Substitutions in an antibody Fv directed at translation initiation factor 2 subunit beta

The target is translation initiation factor 2 subunit beta from Candidatus Altarchaeales.

Target sequence (residues cited without a prefix): MDEYDSMLERAIKKLPPMATRHQRFEIPKISSFIEGSRTIIKNLGDIANVLHRPQDEIFTFLLKELASRGDVEKGRAIIERPMKDEMINDKIKKYTNEFVLCKECGKPDTKIDIIEGHTALRCMACGAWRFVRKI

Starting Fv (heavy chain H: and light chain L:, each numbered sequentially): VH: QVQLVQSGAEVKKPGSSVKVSCKASGYSFSLHRISWVRQAPGQGLEYLGYIVPIFSTTNYNEKFKGRVTITADKSTSTAYMELSSLRSEDTAVYYCARGKGPGKSHDLAAVWGQGTMVTVSS VL: DVVMTQSPLSLPVTLGQPASISCRSSQSVLNSYGVSRLNWFQQRPGQSPRRLIYKASNRASGVPDRFSGSGSGTDFTLKISRVEAEDVGVYYCMQYLQQPFTFGQGTKLEIK

Predicted starting complex, target first:
């Protein structure tokens, strides 16, 4: 078995059975560290990928909810206050519940659309939809 | 008064297609999901799929494997269900039903069309 | 597919007496908010279905209070406290949590 075939077999074996059977969604958690008086979020891009949302939208939400300033420097999301992971993760949970999860079926398979100046959350799984506030 | 009025009965040969219409009135057509359900003679109800007209998004029961197409014409407030490659097993009454719209309403699938009999025979 | 199983399939009832119809799902129809996504429909002879109950226990607008729904997750019950002649027909449960949405096989209620 050549190196390429061996690598492909290992990748296939790593596919999680739960993802193929029941697709249970768990709200993602951030990884961060404090540097001086600032908090550096390491995995905001991964969270954005899991939630299928723009990273800058999530970051804007976080800054507003934490009443903090911040920016992205060299690809890292920075909050200009020392913050514990628990505080940031509570806001990620709030964002996910308000802007990602379908209120009817609970699945995260949703999209944001604009309808006549209003923001709508549309569920691709069950077809339910609702208006949501702008961030 | 919310109302869904469907097209008339059809007799079709195997292998052909049928397109059933569902004209809505008395509500904002584009905002509400329209679902299609069928009932073979003496049998239970079977879900075919839905459309959300304002987004033109559809979902289909995989059992029909691309034989069903659901569309909507917002200018006439009319939904359509087309079933192709008809078989005798497709003989049924076909219903449209209005599903939940946006907002705070809890009233789901409150209105059904009168049904359209489709008979498939050789 | 979520299989919905109704019991009984035929239910003869004396006028004025209670009726009870069971519906079981092959997997939970409870969403992540704790809400069971289950409807009950009535189909009178020669008519289109009519929704009676949504979210397992909520009566739809215009449905008499003698109809009630209960249960959660996988086990559900529709009750009619006092059967009237107009209640003759077939009753269906439907799950609308997971696609394809699926119906029970129906329970035919008859007056004996």
């Amino acid at each position: 078995m050549d190196e390429y075939d061996s690598m492909l077999e290992r990748a296939i074996k790593k596919l999680p059975p739960m993802a193929t059977r029941h697709q249970r969604f768990e709200i993602p958690k951030i990884s961060s560290f404090i540097e001086g008086s600032r908090t550096i979020i390491k995995n905001l891009g991964d969270i954005a990928n899991v939630l299928h949302r723009p990273q800058d939208e999530i970051f804007t939400f976080l800054l507003k909810e934490l009443a903090s300033r911040g920016d992205v420097e060299k690809g890292r999301a920075i909050i200009e206050r020392p913050m514990k992971d628990e505080m940031i993760n509570d806001k990620i949970k709030k964002y996910t519940n308000e802007f990602v999860l379908c209120k009817e079926c609970g699945k995260p398979d949703t999209k944001i659309d604009i309808i006549e100046g209003h923001t709508a959350l549309r569920c691709m799984a069950c077809g339910a939809w609702r208006f949501v506030r702008k961030i | 008064q919310v109302q869904l009025v469907q097209s008339g009965a059809e007799v079709k040969k195997p292998g052909s297609s049928v397109k059933v219409s569902c004209k809505a009135s008395g509500y904002s057509f584009s905002l509400h999901r329209i679902s299609w359900v069928r009932q073979a003679p003496g049998q239970g109800l079977e879900y075919l799929g839905y459309i959300v007209p304002i987004f033109s998004t559809t979902n289909y029961n995989e059992k029909f494997k691309g034989r069903v197409t659901i569309t909507a014409d917002k200018s006439t407030s009319t939904a359509y269900m087309e079933l192709s490659s008809l078989r005798s097993e497709d003989t049924a009454v076909y219903y449209c039903a209005r599903g939940k719209g946006p907002g705070k309403s809890h009233d789901l699938a409150a209105v059904w069309g009168q049904g359209t009999m489709v008979t498939v025979s050789s | 597919d979520v299989v919905m199983t109704q019991s009984p399939l035929s239910l003869p009832v004396t006028l004025g007496q209670p009726a009870s119809i069971s519906c079981r799902s092959s997997q939970s129809v409870l969403n992540s908010y704790g809400v069971s996504r289950l409807n009950w429909f009535q189909q009178r002879p020669g008519q289109s279905p009519r929704r009676l109950i949504y979210k397992a226990s909520n009566r739809a607008s215009g449905v008499p209070d003698r109809f009630s729904g209960s249960g959660s997750g996988t086990d559900f019950t529709l009750k009619i406290s006092r059967v009237e002649a107009e209640d003759v027909g077939v009753y269906y449960c439907m799950q609308y949590l997971q696609q394809p949405f699926t119906f029970g096989q129906g329970t035919k209620l008859e007056i004996k």

All structures and binding effects described here are predicted by computation, and none has been measured.

Step 1. The predicted effect of H:F55Y on binding, judged against the starting Fv as parent, is a reduction. In CDR-H2, H:Phe55 rests against Asp113, Ile115, Arg122 and Trp129 on the target's strands. Tyrosine adds only a hydroxyl, which may be costly to bury there, although the variant cannot be placed reliably enough to show this. H:Phe55 is retained.

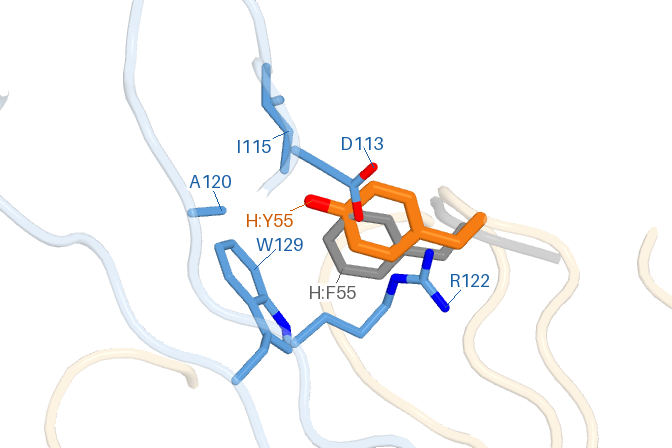
H:F55Y overlaid on the parent's pose near Asp113, Ile115, Arg122 and Trp129, with the old side chain gray, the new one orange and target residues blue. The close-ups each come from a single predicted structure, whose polar contacts are dashed; the text counts only contacts that most of the models share.

Step 2. If L:Q99F is introduced, the parent is expected to be roughly matched as a binder. In CDR-L3, L:Gln99 hydrogen-bonds to the backbone of Ala125, in a target loop. A phenyl ring cannot make that bond, and the variant's placement is uncertain, so the contacts do not explain the tolerance. The parent is kept.

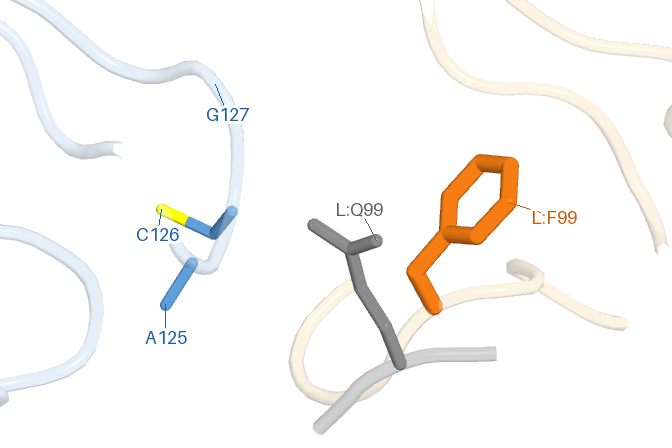
L:Q99F with Ala125, Cys126 and Gly127.

Step 3. Computed for L:S32R: much tighter binding to the target. In CDR-L1, L:Ser32 only grazes Cys105 and Gly106, whereas arginine lies against Leu101 and Gly106. The Fv also shifts on the target, bringing H:Ile54 against Trp129 and letting L:Gln98 hydrogen-bond to Lys107. The gain plausibly reflects both the longer side chain's reach across the loop and these new contacts elsewhere. This variant becomes the parent.

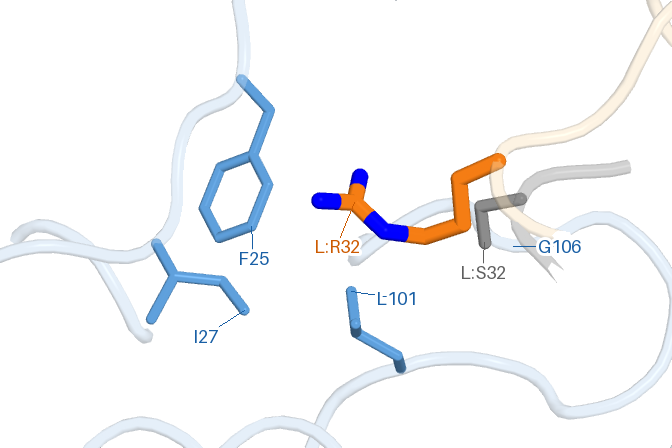
L:S32R with Phe25, Ile27, Leu101 and Gly106.

Step 4. The substitution evaluated is L:Y33N, and the result is predicted to be a far looser binder than the parent. In CDR-L1, L:Tyr33 hydrogen-bonds to the Cys102 backbone and covers Cys102, Lys103 and Gly106. The variant yields no dependable model, but asparagine, though able to form hydrogen bonds, is probably too small to replace the ring's coverage of this loop. L:Tyr33 stays.

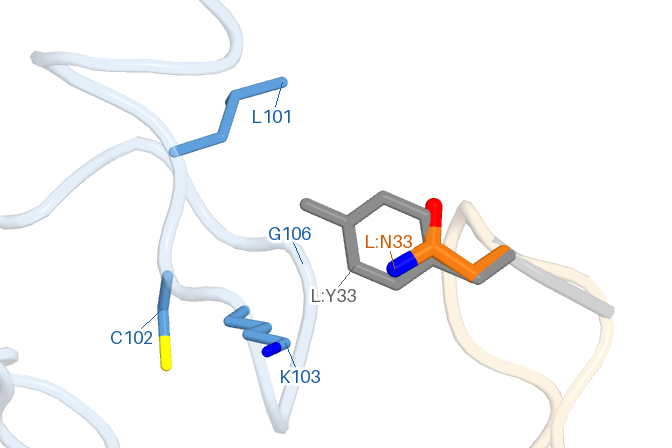
L:Y33N overlaid on the parent's pose, with Leu101, Cys102, Lys103 and Gly106.

Step 5. Of the parent and the L:Q98E variant, the better predicted binder is the variant. The hydrogen bond from L:Gln98 in CDR-L3 to Lys107 gives way to a salt bridge. Glutamate has nearly the shape of glutamine, so the benefit likely comes from placing a negative charge beside the lysine's positive one. The new parent carries L:S32R/L:Q98E.

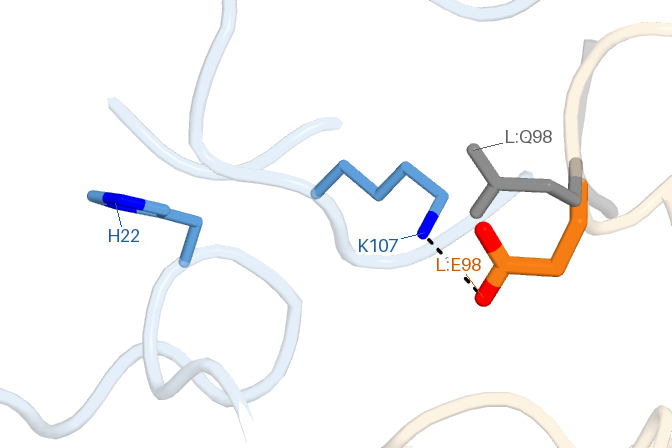
L:Q98E with His22 and Lys107.

Step 6. The modelled effect of L:Q99A on binding, relative to the parent, is a reduction. Alanine still hydrogen-bonds to the Ala125 backbone, but through its own main chain, the glutamine amide being gone. Since phenylalanine is tolerated here in the earlier parent, the loss of side-chain bulk may matter more than the loss of the amide itself. L:Gln99 is retained.

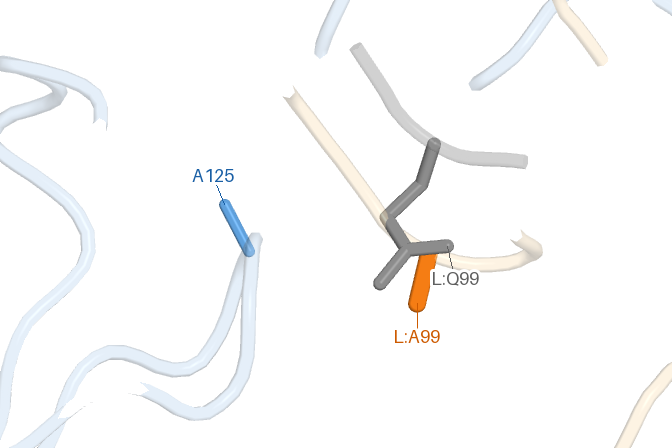
L:Q99A with Ala125.

Step 7. If L:N31V is made, the parent is predicted to be much the better binder. In CDR-L1, L:Asn31 hydrogen-bonds to the Glu104 backbone and sits against Cys105. Valine has no polar side-chain group and branches close to the main chain. Either feature could disturb the fit, but the variant's binding geometry is unresolved. The substitution is dropped.

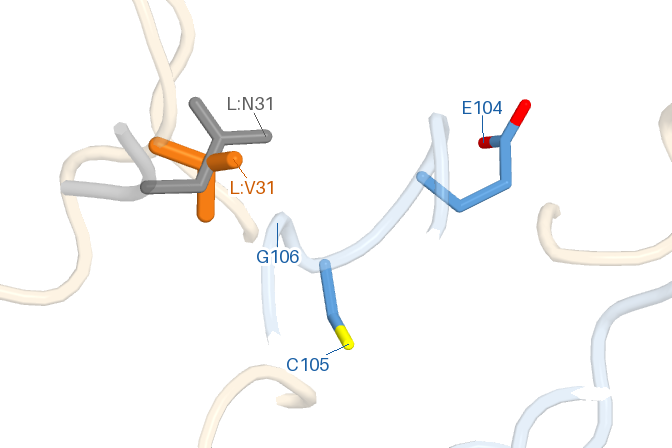
L:N31V overlaid on the parent's pose, with Glu104, Cys105 and Gly106.

Step 8. Computed for H:L31Y: essentially unaltered binding. At this CDR-H1 position, both leucine and tyrosine lean against Trp129 and hydrogen-bond to it through the backbone. Such a bond needs no particular side chain, and the aromatic ring apparently offers little beyond the contact that leucine already supplies. The parent keeps H:Leu31.

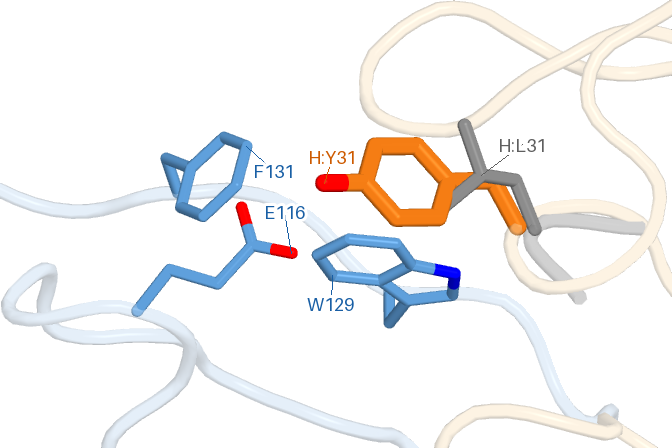
H:L31Y with Glu116, Trp129 and Phe131.

Step 9. Under evaluation is H:V52W, which gives a far looser binder than the parent in the prediction. In CDR-H2, H:Val52 lies against Gly127, where the absence of a side chain lets the target's backbone approach closely. A bulky indole probably cannot fit this space, though there is no trustworthy model of the variant to confirm a clash. H:Val52 stays.

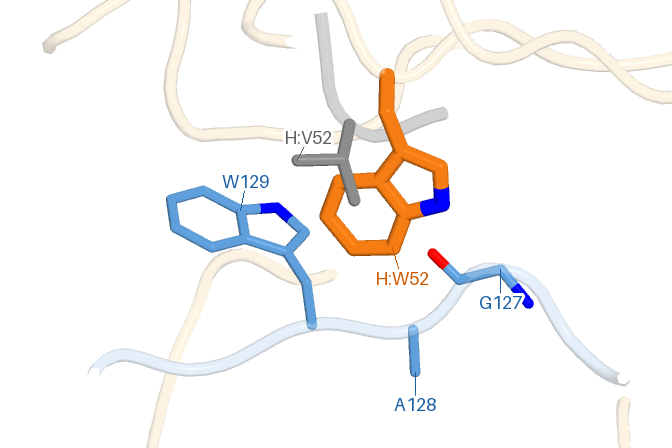
H:V52W with Gly127, Ala128 and Trp129.

Step 10. Between the parent and the H:Y50R variant, the better computed binder is the parent, by a wide margin. In CDR-H2, H:Tyr50 hydrogen-bonds to the backbones of Met124 and Gly127 while resting on Cys126 and Gly127. Arginine exchanges all of this for a hydrogen bond to the Ala125 backbone. A flexible, charged chain seems a poor replacement for a rigid ring that both covers the surface and positions a hydroxyl. The parent is unchanged.

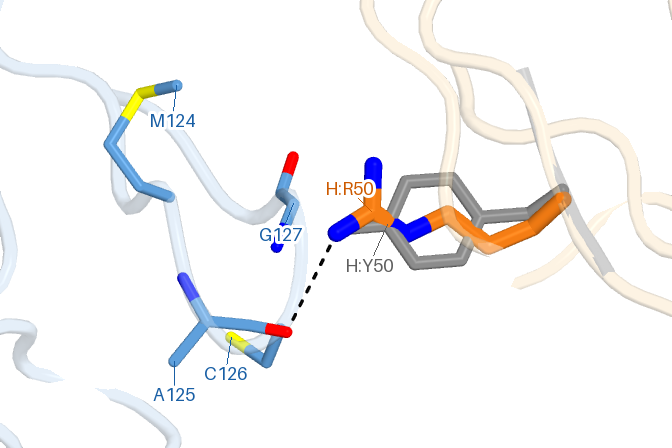
H:Y50R with Met124, Ala125, Cys126 and Gly127, the parent overlaid on the variant's pose.

Step 11. The expected effect of H:I54V on binding, judged against the parent, is about neutral. In CDR-H2, H:Ile54 contacts Ile115 and Trp129, and valine reaches both despite being a carbon smaller. Either branched hydrophobic residue therefore appears adequate for this nonpolar patch. H:Ile54 is carried forward.

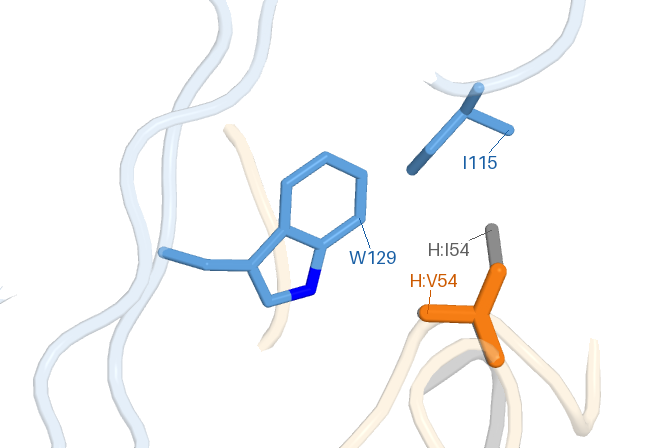
H:I54V with Ile115 and Trp129, the parent overlaid on the variant's pose.

Step 12. If H:F55E is introduced, the parent is expected to be the better binder by far. H:Phe55 now contacts Ala120 as well as Asp113, Ile115, Arg122 and Trp129. Glutamate could in principle pair with Arg122, but no reliable arrangement emerges, and its charge may be unwelcome near Asp113 and the nonpolar residues. Together with H:F55Y, this suggests a preference for a wholly nonpolar ring. H:Phe55 remains.

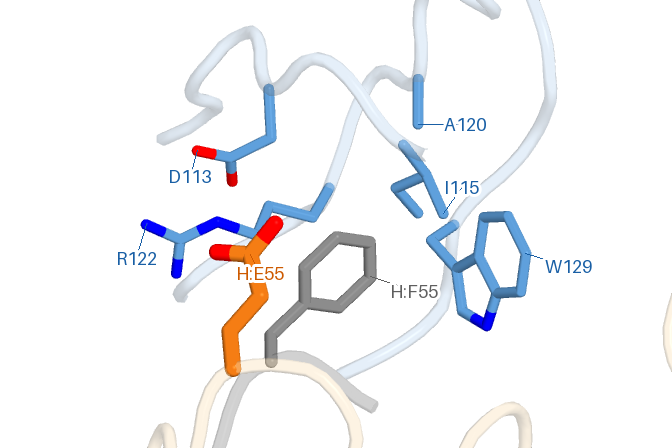
H:F55E overlaid on the parent's pose, with Asp113, Ile115, Ala120, Arg122 and Trp129.

Step 13. Computed for H:P102S: little change in binding. In CDR-H3, H:Pro102 touches Trp129, whereas serine makes no persistent contact with the target. The proline contact thus seems dispensable, perhaps because H:Leu31, H:Ile54 and H:Phe55 also engage that tryptophan. The substitution is not adopted.

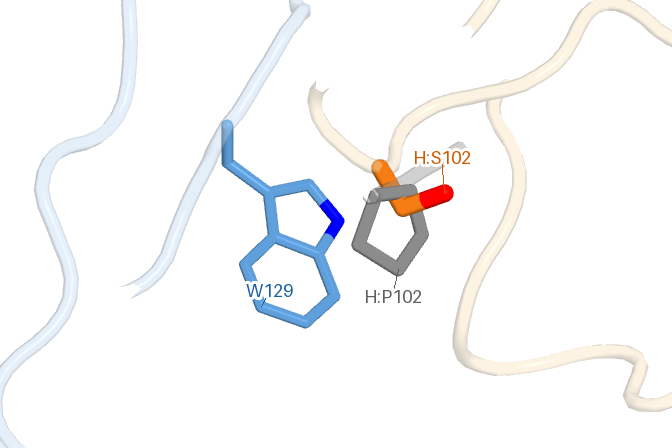
H:P102S with Trp129.

Step 14. The substitution assessed is L:Y33W, and the result is modelled as about as tight a binder as the parent. Tryptophan preserves the hydrogen bond to the Cys102 backbone and the contacts with Lys103 and Gly106. It also reaches Asn97 and Leu101 and bonds to the Lys103 backbone, while H:Phe55 loses touch with Ala120. Gains and losses may cancel, and the contrast with asparagine suggests that a large aromatic ring is what matters. L:Tyr33 is kept.

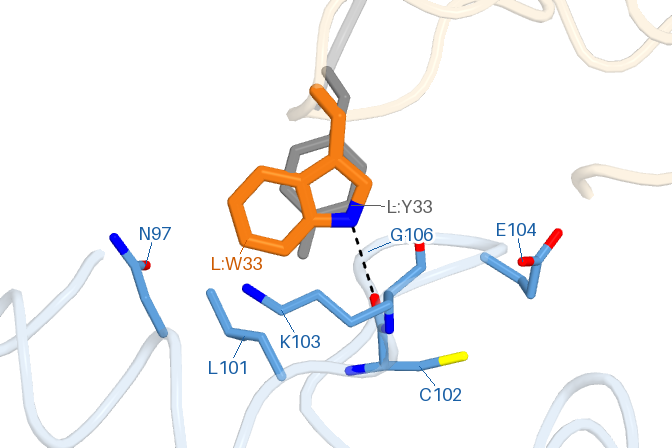
L:Y33W with Asn97, Leu101, Cys102, Lys103 and Gly106.

Step 15. Of the parent and the H:V52I variant, the better predicted binder is the parent. Isoleucine keeps the Gly127 contact and adds one with Arg122, so the contacts alone do not explain the decline. Given the larger penalty for tryptophan, a reasonable inference is that even one extra carbon crowds this site. H:Val52 is retained.

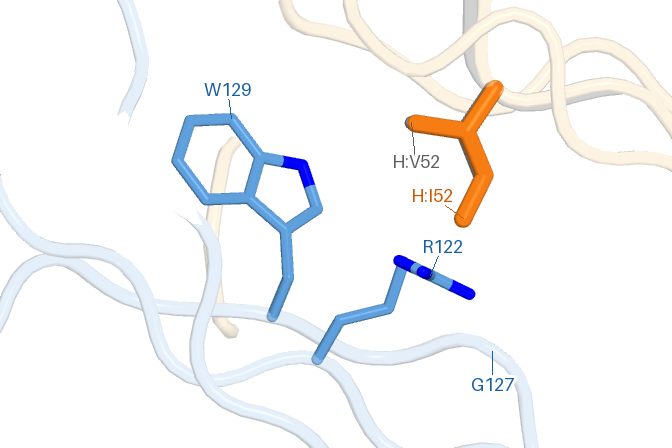
H:V52I with Arg122, Gly127 and Trp129, the parent overlaid on the variant's pose.

The best design overall is L:S32R/L:Q98E. It is predicted to bind far better than the starting Fv, and its interface is modelled with moderate confidence.

Final Fv: VH: QVQLVQSGAEVKKPGSSVKVSCKASGYSFSLHRISWVRQAPGQGLEYLGYIVPIFSTTNYNEKFKGRVTITADKSTSTAYMELSSLRSEDTAVYYCARGKGPGKSHDLAAVWGQGTMVTVSS VL: DVVMTQSPLSLPVTLGQPASISCRSSQSVLNRYGVSRLNWFQQRPGQSPRRLIYKASNRASGVPDRFSGSGSGTDFTLKISRVEAEDVGVYYCMQYLEQPFTFGQGTKLEIK

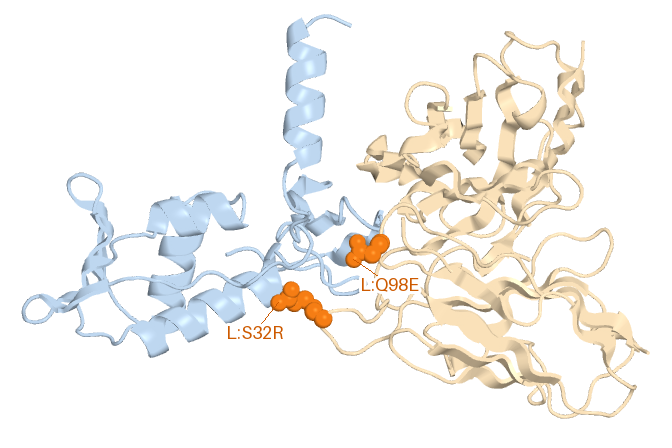
The final complex, with the target pale blue, the Fv pale orange and the side chains that differ from the start as orange spheres.

Along the target loop from Leu101 to Lys107, the predictions favor a long side chain, L:Arg32, against Leu101 and Gly106, and an acidic one, L:Glu98, opposite Lys107. They also favor side chains that hydrogen-bond to this loop's backbone: the small amide of L:Asn31 and a large aromatic, tyrosine or tryptophan, at L:33. L:Arg37 and H:Lys100 form salt bridges with Glu104 in the final model, but their contribution is untested.

From Asp113 to Trp129, the predictions favor the nonpolar ring of H:Phe55 on the strands, H:Tyr50 along the backbone of Met124 and Gly127, and the compact H:Val52 over Gly127. There is more latitude around Trp129, where tyrosine at H:31, valine at H:54 or serine at H:102 each leaves predicted binding about the same, as does phenylalanine at L:99 near Ala125. The changes to avoid, by these predictions, are added polarity at H:55, added bulk at H:52, arginine at H:50, valine at L:31, and shortening to asparagine at L:33 or alanine at L:99.